A phenylalanine sits on a strand of our target, a PaaI family thioesterase from Gammaproteobacteria. Its ring offers a binder a greasy surface, and its backbone offers hydrogen bonds. Every structure and outcome here is computed, plausible but unverified by experiment.

The target: MKDLKEKMKKFLGSKPEFLSILGFEDFSFDEEKNTYSCVFNPTTALTHSNGTIVQGGFVAGMLDSAMSQFILNIHEFKVNPLTLDLDVKYLMSCRPGKLEVHAKILKMGKSIAFTSAEMYQEGNLIARASSTSKLITFR

The starting design, a 63-residue minibinder: DEVVDLDATADELLYYSHYIRNALKEDSGGRDARVIFRLSDGSIAEVTYRRNVLRGRRLDPPQ

Predicted structure:
Amino acid sequence: MKDLKEKMKKFLGSKPEFLSILGFEDFSFDEEKNTYSCVFNPTTALTHSNGTIVQGGFVAGMLDSAMSQFILNIHEFKVNPLTLDLDVKYLMSCRPGKLEVHAKILKMGKSIAFTSAEMYQEGNLIARASSTSKLITFR
Amino acid sequence: DEVVDLDATADELLYYSHYIRNALKEDSGGRDARVIFRLSDGSIAEVTYRRNVLRGRRLDPPQ
Repeated sequence: MKDLKEKMKKFLGSKPEFLSILGFEDFSFDEEKNTYSCVFNPTTALTHSNGTIVQGGFVAGMLDSAMSQFILNIHEFKVNPLTLDLDVKYLMSCRPGKLEVHAKILKMGKSIAFTSAEMYQEGNLIARASSTSKLITFR
Repeated sequence: DEVVDLDATADELLYYSHYIRNALKEDSGGRDARVIFRLSDGSIAEVTYRRNVLRGRRLDPPQ
């Protein structure tokens, strides 16, 4: 591991606060099964005035983030996915605490990707989303 | 298993997972790898690559 720090320096040096704000804790990318999941742990800071329900905008942000992370990992960070649309169905209230988001690729085109994601909390499906992203090559 | 001290936050480490995977595979010669990162923000992160699965998770620091 002696060169690991040097290899990572050019990609480190900023603090992407939005993931911390959303409570991002865990990811898993299975290259063989082509699956991606994230764990988020939103605190009461993300709730509206009653303190028990996470604001829908943050729920949308977690779903969008997971789908974008999946695209990034599939393309080995050579492609920047820019969200063109995001459709969220809010099925149950999201509470502070751990939750899982599972992302799927519906269709990976050359310049456009279609994705979906499902959010679970305590084993219940609480929201789902679909998204269209423009794929911008970094190179 | 390795323990690495890295001047980074857990969010930086986890967000750039692809580069972590490539670095681990180069250091391990393409074999399975597990690394524990002790990060400058005081957090601990575990990153593993095994059987085509890359996993990263933030561990809570002790009180």

That residue is the target's Phe27. Edits are always to the binder, and each mutant is built on the running best, initially the starting design.

Problem: Were the binder to carry Asp11Asn and Arg55Tyr, how would it be expected to fare against the running best?

Solution: Likely worse. Asp11, in the first helix, hydrogen-bonds to the side chain and backbone of target Ser20, while Arg55, on the fourth strand, only grazes the target. The mutant has no reliable placement, perhaps because neutral asparagine accepts hydrogen bonds less strongly.

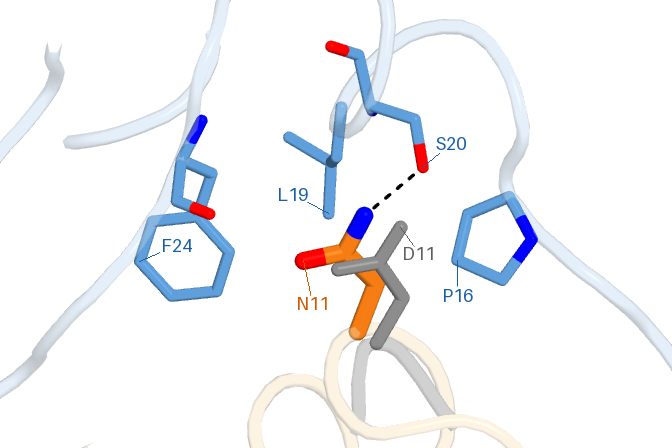
Asp11Asn near target Leu19 and Ser20, with the old side chain gray, the new one orange and target residues blue. The close-ups each come from a single predicted structure, whose polar contacts are dashed; the text goes by what most predictions agree on, which may be fewer bonds.

Problem: True or false: with Arg21Gln and Leu54Gln, predicted binding falls below the running best's.

Solution: True, and by far. Arg21, in the second helix, forms salt bridges with target Glu31 and Glu76, and Leu54, on the fourth strand, rests against target Phe27. The glutamines remove both a charge and a hydrophobic contact, and either loss could explain why no convincing complex emerges.

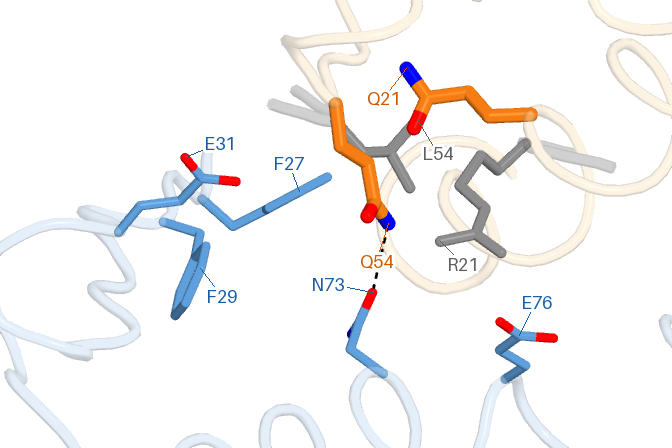
Arg21Gln and Leu54Gln near target Phe27, Glu31 and Glu76.

Problem: Would the binder be predicted to bind better or worse after Asn52Gln and Arg58Gln?

Solution: Much worse. Loop residue Asn52 and strand residue Arg58 pair with the backbone of target Glu31 and Glu25, respectively. Glutamine could make the same bonds, so these contacts don't explain why the fit becomes uncertain.

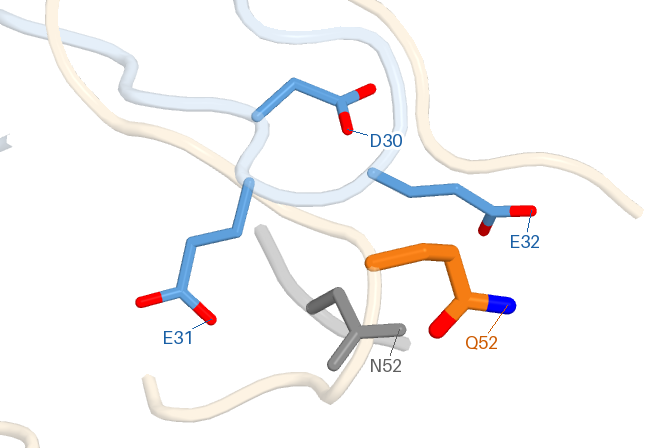
Asn52Gln, laid onto the earlier pose, near target Asp30, Glu31 and Glu32.

Problem: Are Tyr15Gln and Tyr19His likely to strengthen binding?

Solution: Yes, likely. Tyr15, in the first helix, lies against target Leu19, and Tyr19, in the second, against target Phe11 and Phe77. Their replacements hardly reach the target, but binder Asp7 gains a salt bridge to target Lys15, and binder Thr9 a hydrogen bond to target Pro16. Shedding bulk may let the binder settle differently. Both edits enter the running best.

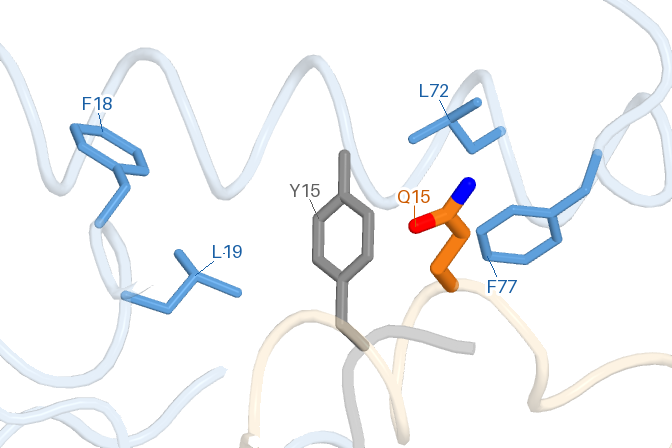
Tyr15Gln near target Leu19 and Phe77.

Problem: With Glu2Gln and Leu54Asp, how would the binder be expected to compare with the running best?

Solution: Likely far worse. Glu2, on the first strand, only brushes the target, so suspicion falls on Asp54, which puts a charge where leucine covers target Phe27. The mutant finds no dependable position.

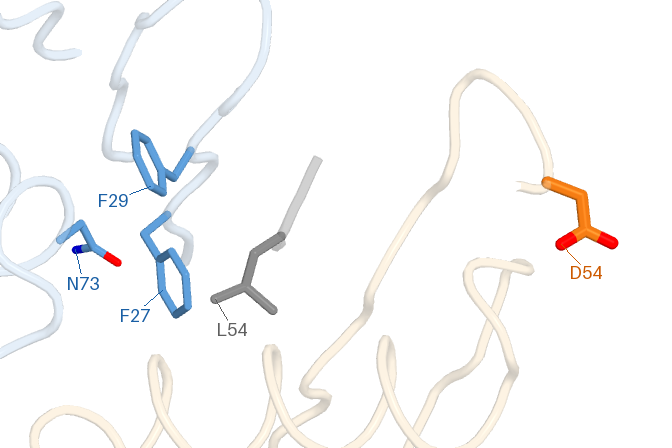
Leu54Asp, laid onto the earlier pose, near target Phe27 and Phe29.

Problem: True or false: Asp5Lys and Phe37Trp lower predicted binding.

Solution: True, sharply. On the first strand, position 5 loses its backbone hydrogen bond to target Lys5, and on the second, the larger ring at 37 trades target Leu4 for Met8. Binder Asp7 also loses its backbone bond to target Lys15. Charge repulsion or crowding may be responsible.

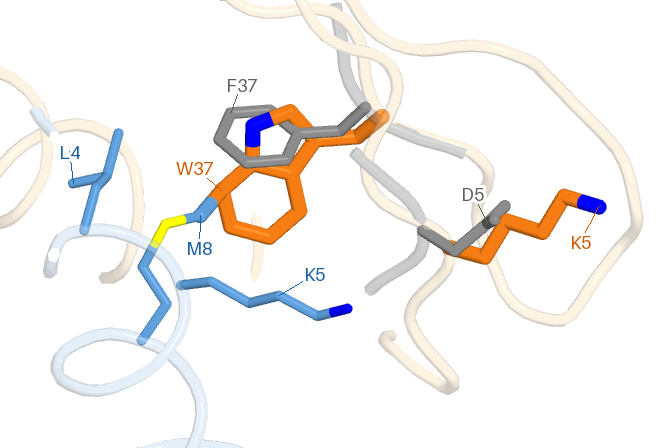
Asp5Lys and Phe37Trp near target Leu4, Lys5 and Met8.

Problem: Should predicted binding be better or worse after Arg21Lys and Asn52Asp?

Solution: Far worse, with no trustworthy docking. Both original residues engage target Glu31, Arg21 by a salt bridge and Asn52 through the backbone. Lysine keeps the charge with less reach, while aspartate may be repelled by the target's acidic run of Asp30, Glu31 and Glu32.

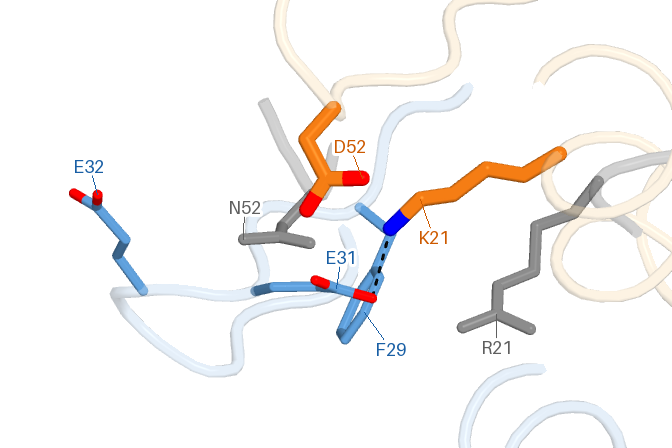
Arg21Lys and Asn52Asp near target Glu31 and Glu32.

Problem: Are Ser17Tyr and Leu54Ile likely to strengthen binding?

Solution: No, they probably weaken it greatly. Ser17, at the start of the second helix, shares target Phe27 with Leu54. Isoleucine stays hydrophobic, so the bulky tyrosine is the likelier reason that no clear arrangement appears.

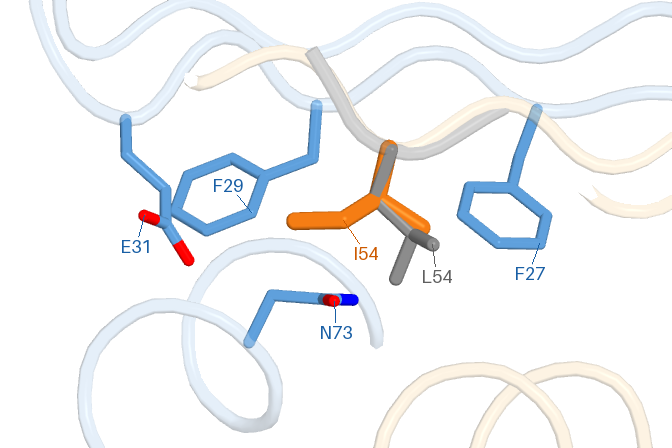
Leu54Ile near target Phe27 and Phe29.

Problem: Were the binder to carry Glu2Asp and Leu6Arg, how would it be expected to fare?

Solution: Likely far worse. Position 2 contributes little either way, but loop residue Leu6 nestles against target Met8 and Leu12. Arginine, a poor match for that oily patch, merely skims target Lys15, and binder residues 4, 5 and 7 lose contacts too.

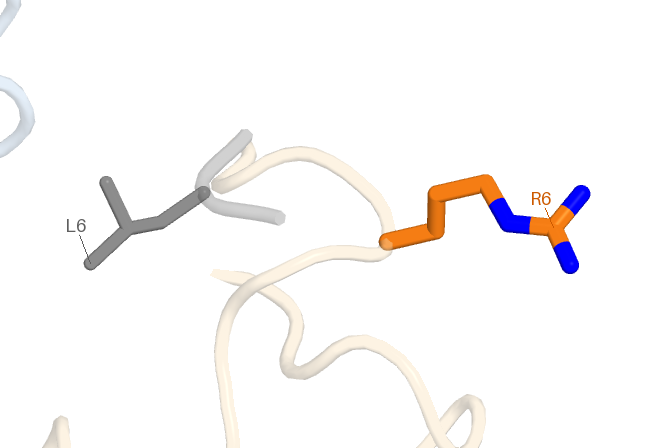
Leu6Arg, with the old binder laid onto the new pose and no target residue close enough to draw.

Problem: True or false: Asp7Ile and Arg55Tyr leave predicted binding below the running best's.

Solution: True, far below. In the running best, loop residue Asp7 forms a salt bridge with target Lys15, and Arg55 forms one with target Asp26. Neither replacement is charged, which may be why the mutant cannot be placed with confidence.

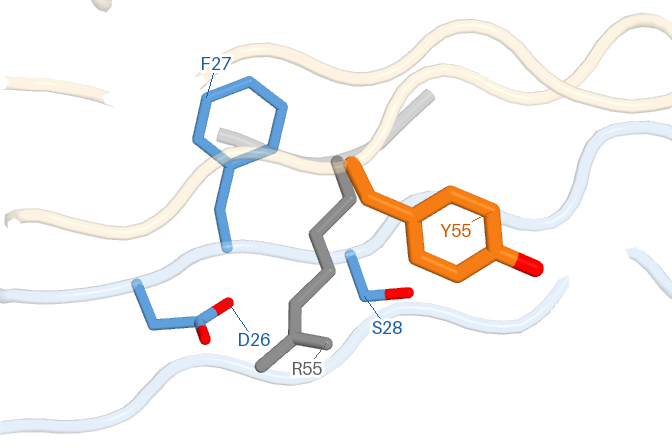
Arg55Tyr, laid onto the earlier pose, near target Asp26, Phe27 and Ser28.

Problem: Would predicted binding be better or worse after Asp7Trp and Gln15Val?

Solution: Much worse, and the binding mode is unresolved. Tryptophan cannot keep Asp7's salt bridge to target Lys15. Gln15 has only a glancing contact with target Phe77, but valine is a poorer helix former and could also contribute.

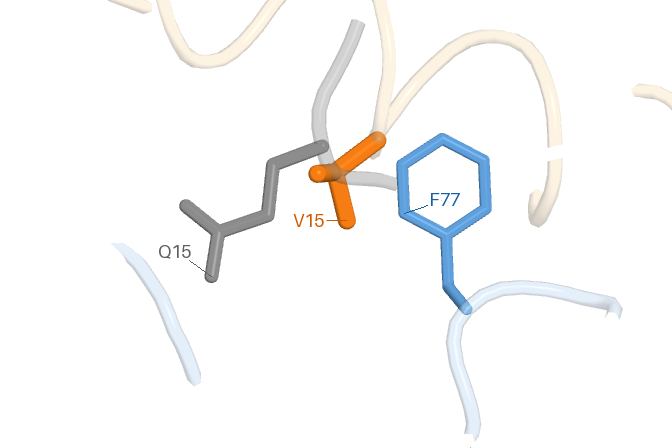
Gln15Val, laid onto the earlier pose, near target Phe77.

Problem: Are Ser17Pro and His18Lys likely to strengthen binding?

Solution: Yes, likely. Proline suits the start of a helix, and it extends serine's contact with target Phe27 to Phe29 and Asn73. Next door, Lys18 keeps histidine's contact with target Glu76 and adds a salt bridge to Glu31 and a backbone hydrogen bond to Asn73. Together these gains seem to outweigh the loss of binder Asp7's bonds to target Lys15. Both edits join the running best.

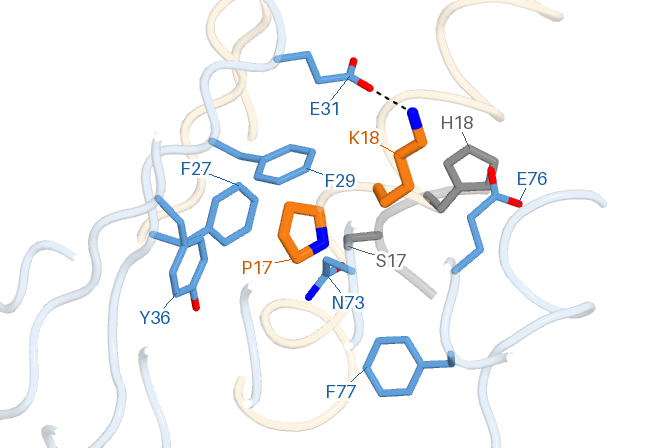
Ser17Pro and His18Lys near target Phe27, Phe29, Glu31 and Asn73.

Problem: With Gln15Leu and Lys18Leu, how would the binder be expected to compare with the running best?

Solution: Likely far worse. Gln15 now hydrogen-bonds to the backbone of target Ser14. The leucines still pack against the target, but that bond and Lys18's salt bridge to target Glu31 disappear, suggesting that polar groups matter here.

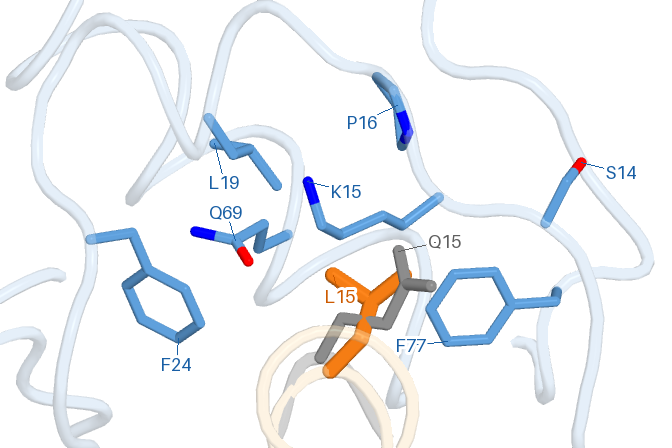
Gln15Leu near target Ser14, Pro16 and Gln69.

Problem: True or false: Pro17Glu and Arg58His reduce predicted binding.

Solution: True, severely, and no credible complex remains. Glutamate brings a charge to proline's place against target Phe27 and Phe29, a plausible cause. Arg58 bonds to target Asp26 through its backbone, as histidine also could.

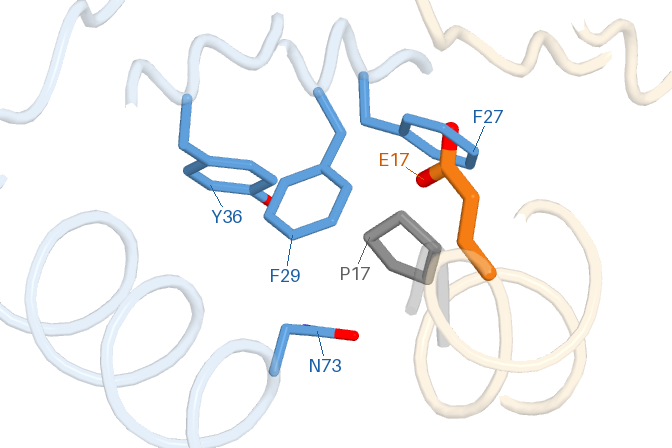
Pro17Glu, laid onto the earlier pose, near target Phe27, Phe29 and Asn73.

Problem: Would the binder be predicted to bind better or worse after Glu2Leu and Lys18Glu?

Solution: Far worse. Glu2 touches target Met1, while Lys18 lies against target Glu31 and Glu76. Reversing its charge probably turns attraction into repulsion, and the mutant's position becomes uncertain.

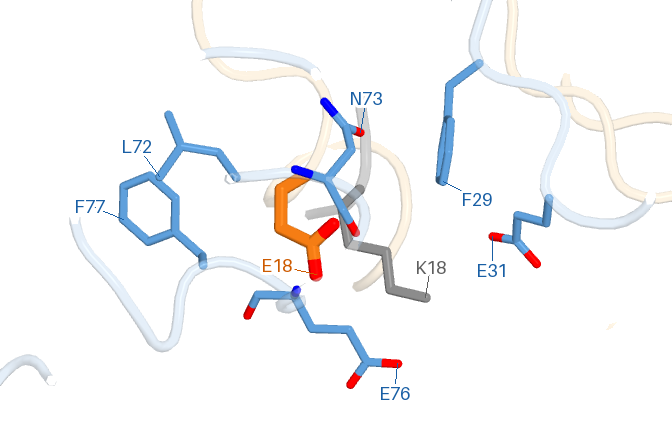
Lys18Glu near target Glu31, Asn73 and Glu76.

Problem: Are Leu54Val and Arg58His likely to strengthen binding?

Solution: Yes, likely. Valine, well suited to strands, keeps leucine's backbone pairing with target Phe29 and packs against both Phe27 and Phe29. His58 retains the bond to target Asp26 and adds backbone pairing with Glu25. Both edits are kept, and histidine's presence here suggests that Pro17Glu drove the earlier setback.

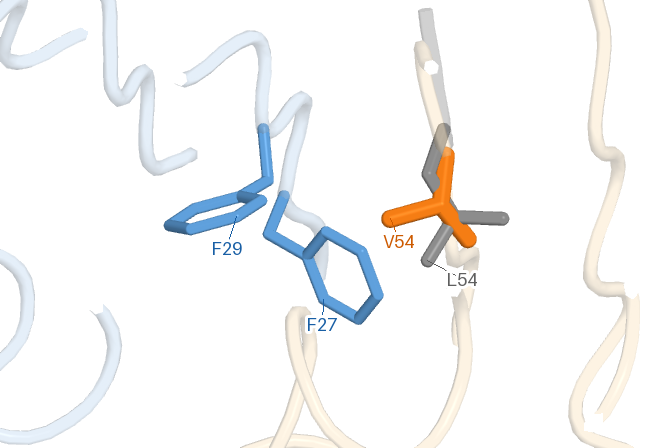
Leu54Val near target Phe27 and Phe29.

This mutant is the best overall, predicted to bind far better than the starting design. It carries Tyr15Gln, Ser17Pro, His18Lys, Tyr19His, Leu54Val and Arg58His.

The final design: DEVVDLDATADELLQYPKHIRNALKEDSGGRDARVIFRLSDGSIAEVTYRRNVVRGRHLDPPQ

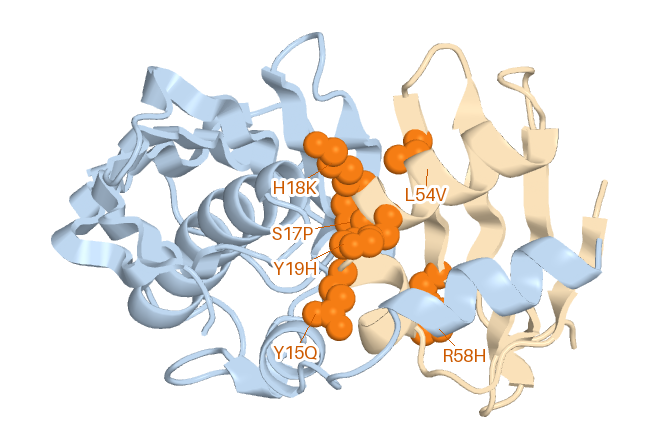
The final complex, with the target pale blue, the binder pale orange and side chains that differ from the start as orange spheres.

So what does this target want? Edits came in pairs, so individual preferences are inferences. The predictions favor compact nonpolar side chains, binder Pro17 and Val54, against target Phe27 and Phe29, with the binder's fourth strand paired along target Glu25 to Phe29. They favor positive Lys18 and Arg21 facing target Glu31, and hydrogen-bonding Asp11 and Gln15 facing target Ser20 and Ser14. Hydrophobic binder residues such as Leu6, Ile20 and Phe37 suit the helix around target Met8.

The same predictions argue against charge or great bulk at binder position 17, polar side chains at 54, arginine at 6, tyrosines at both 15 and 19, and acidic groups at 18 or 52, next to the target's own.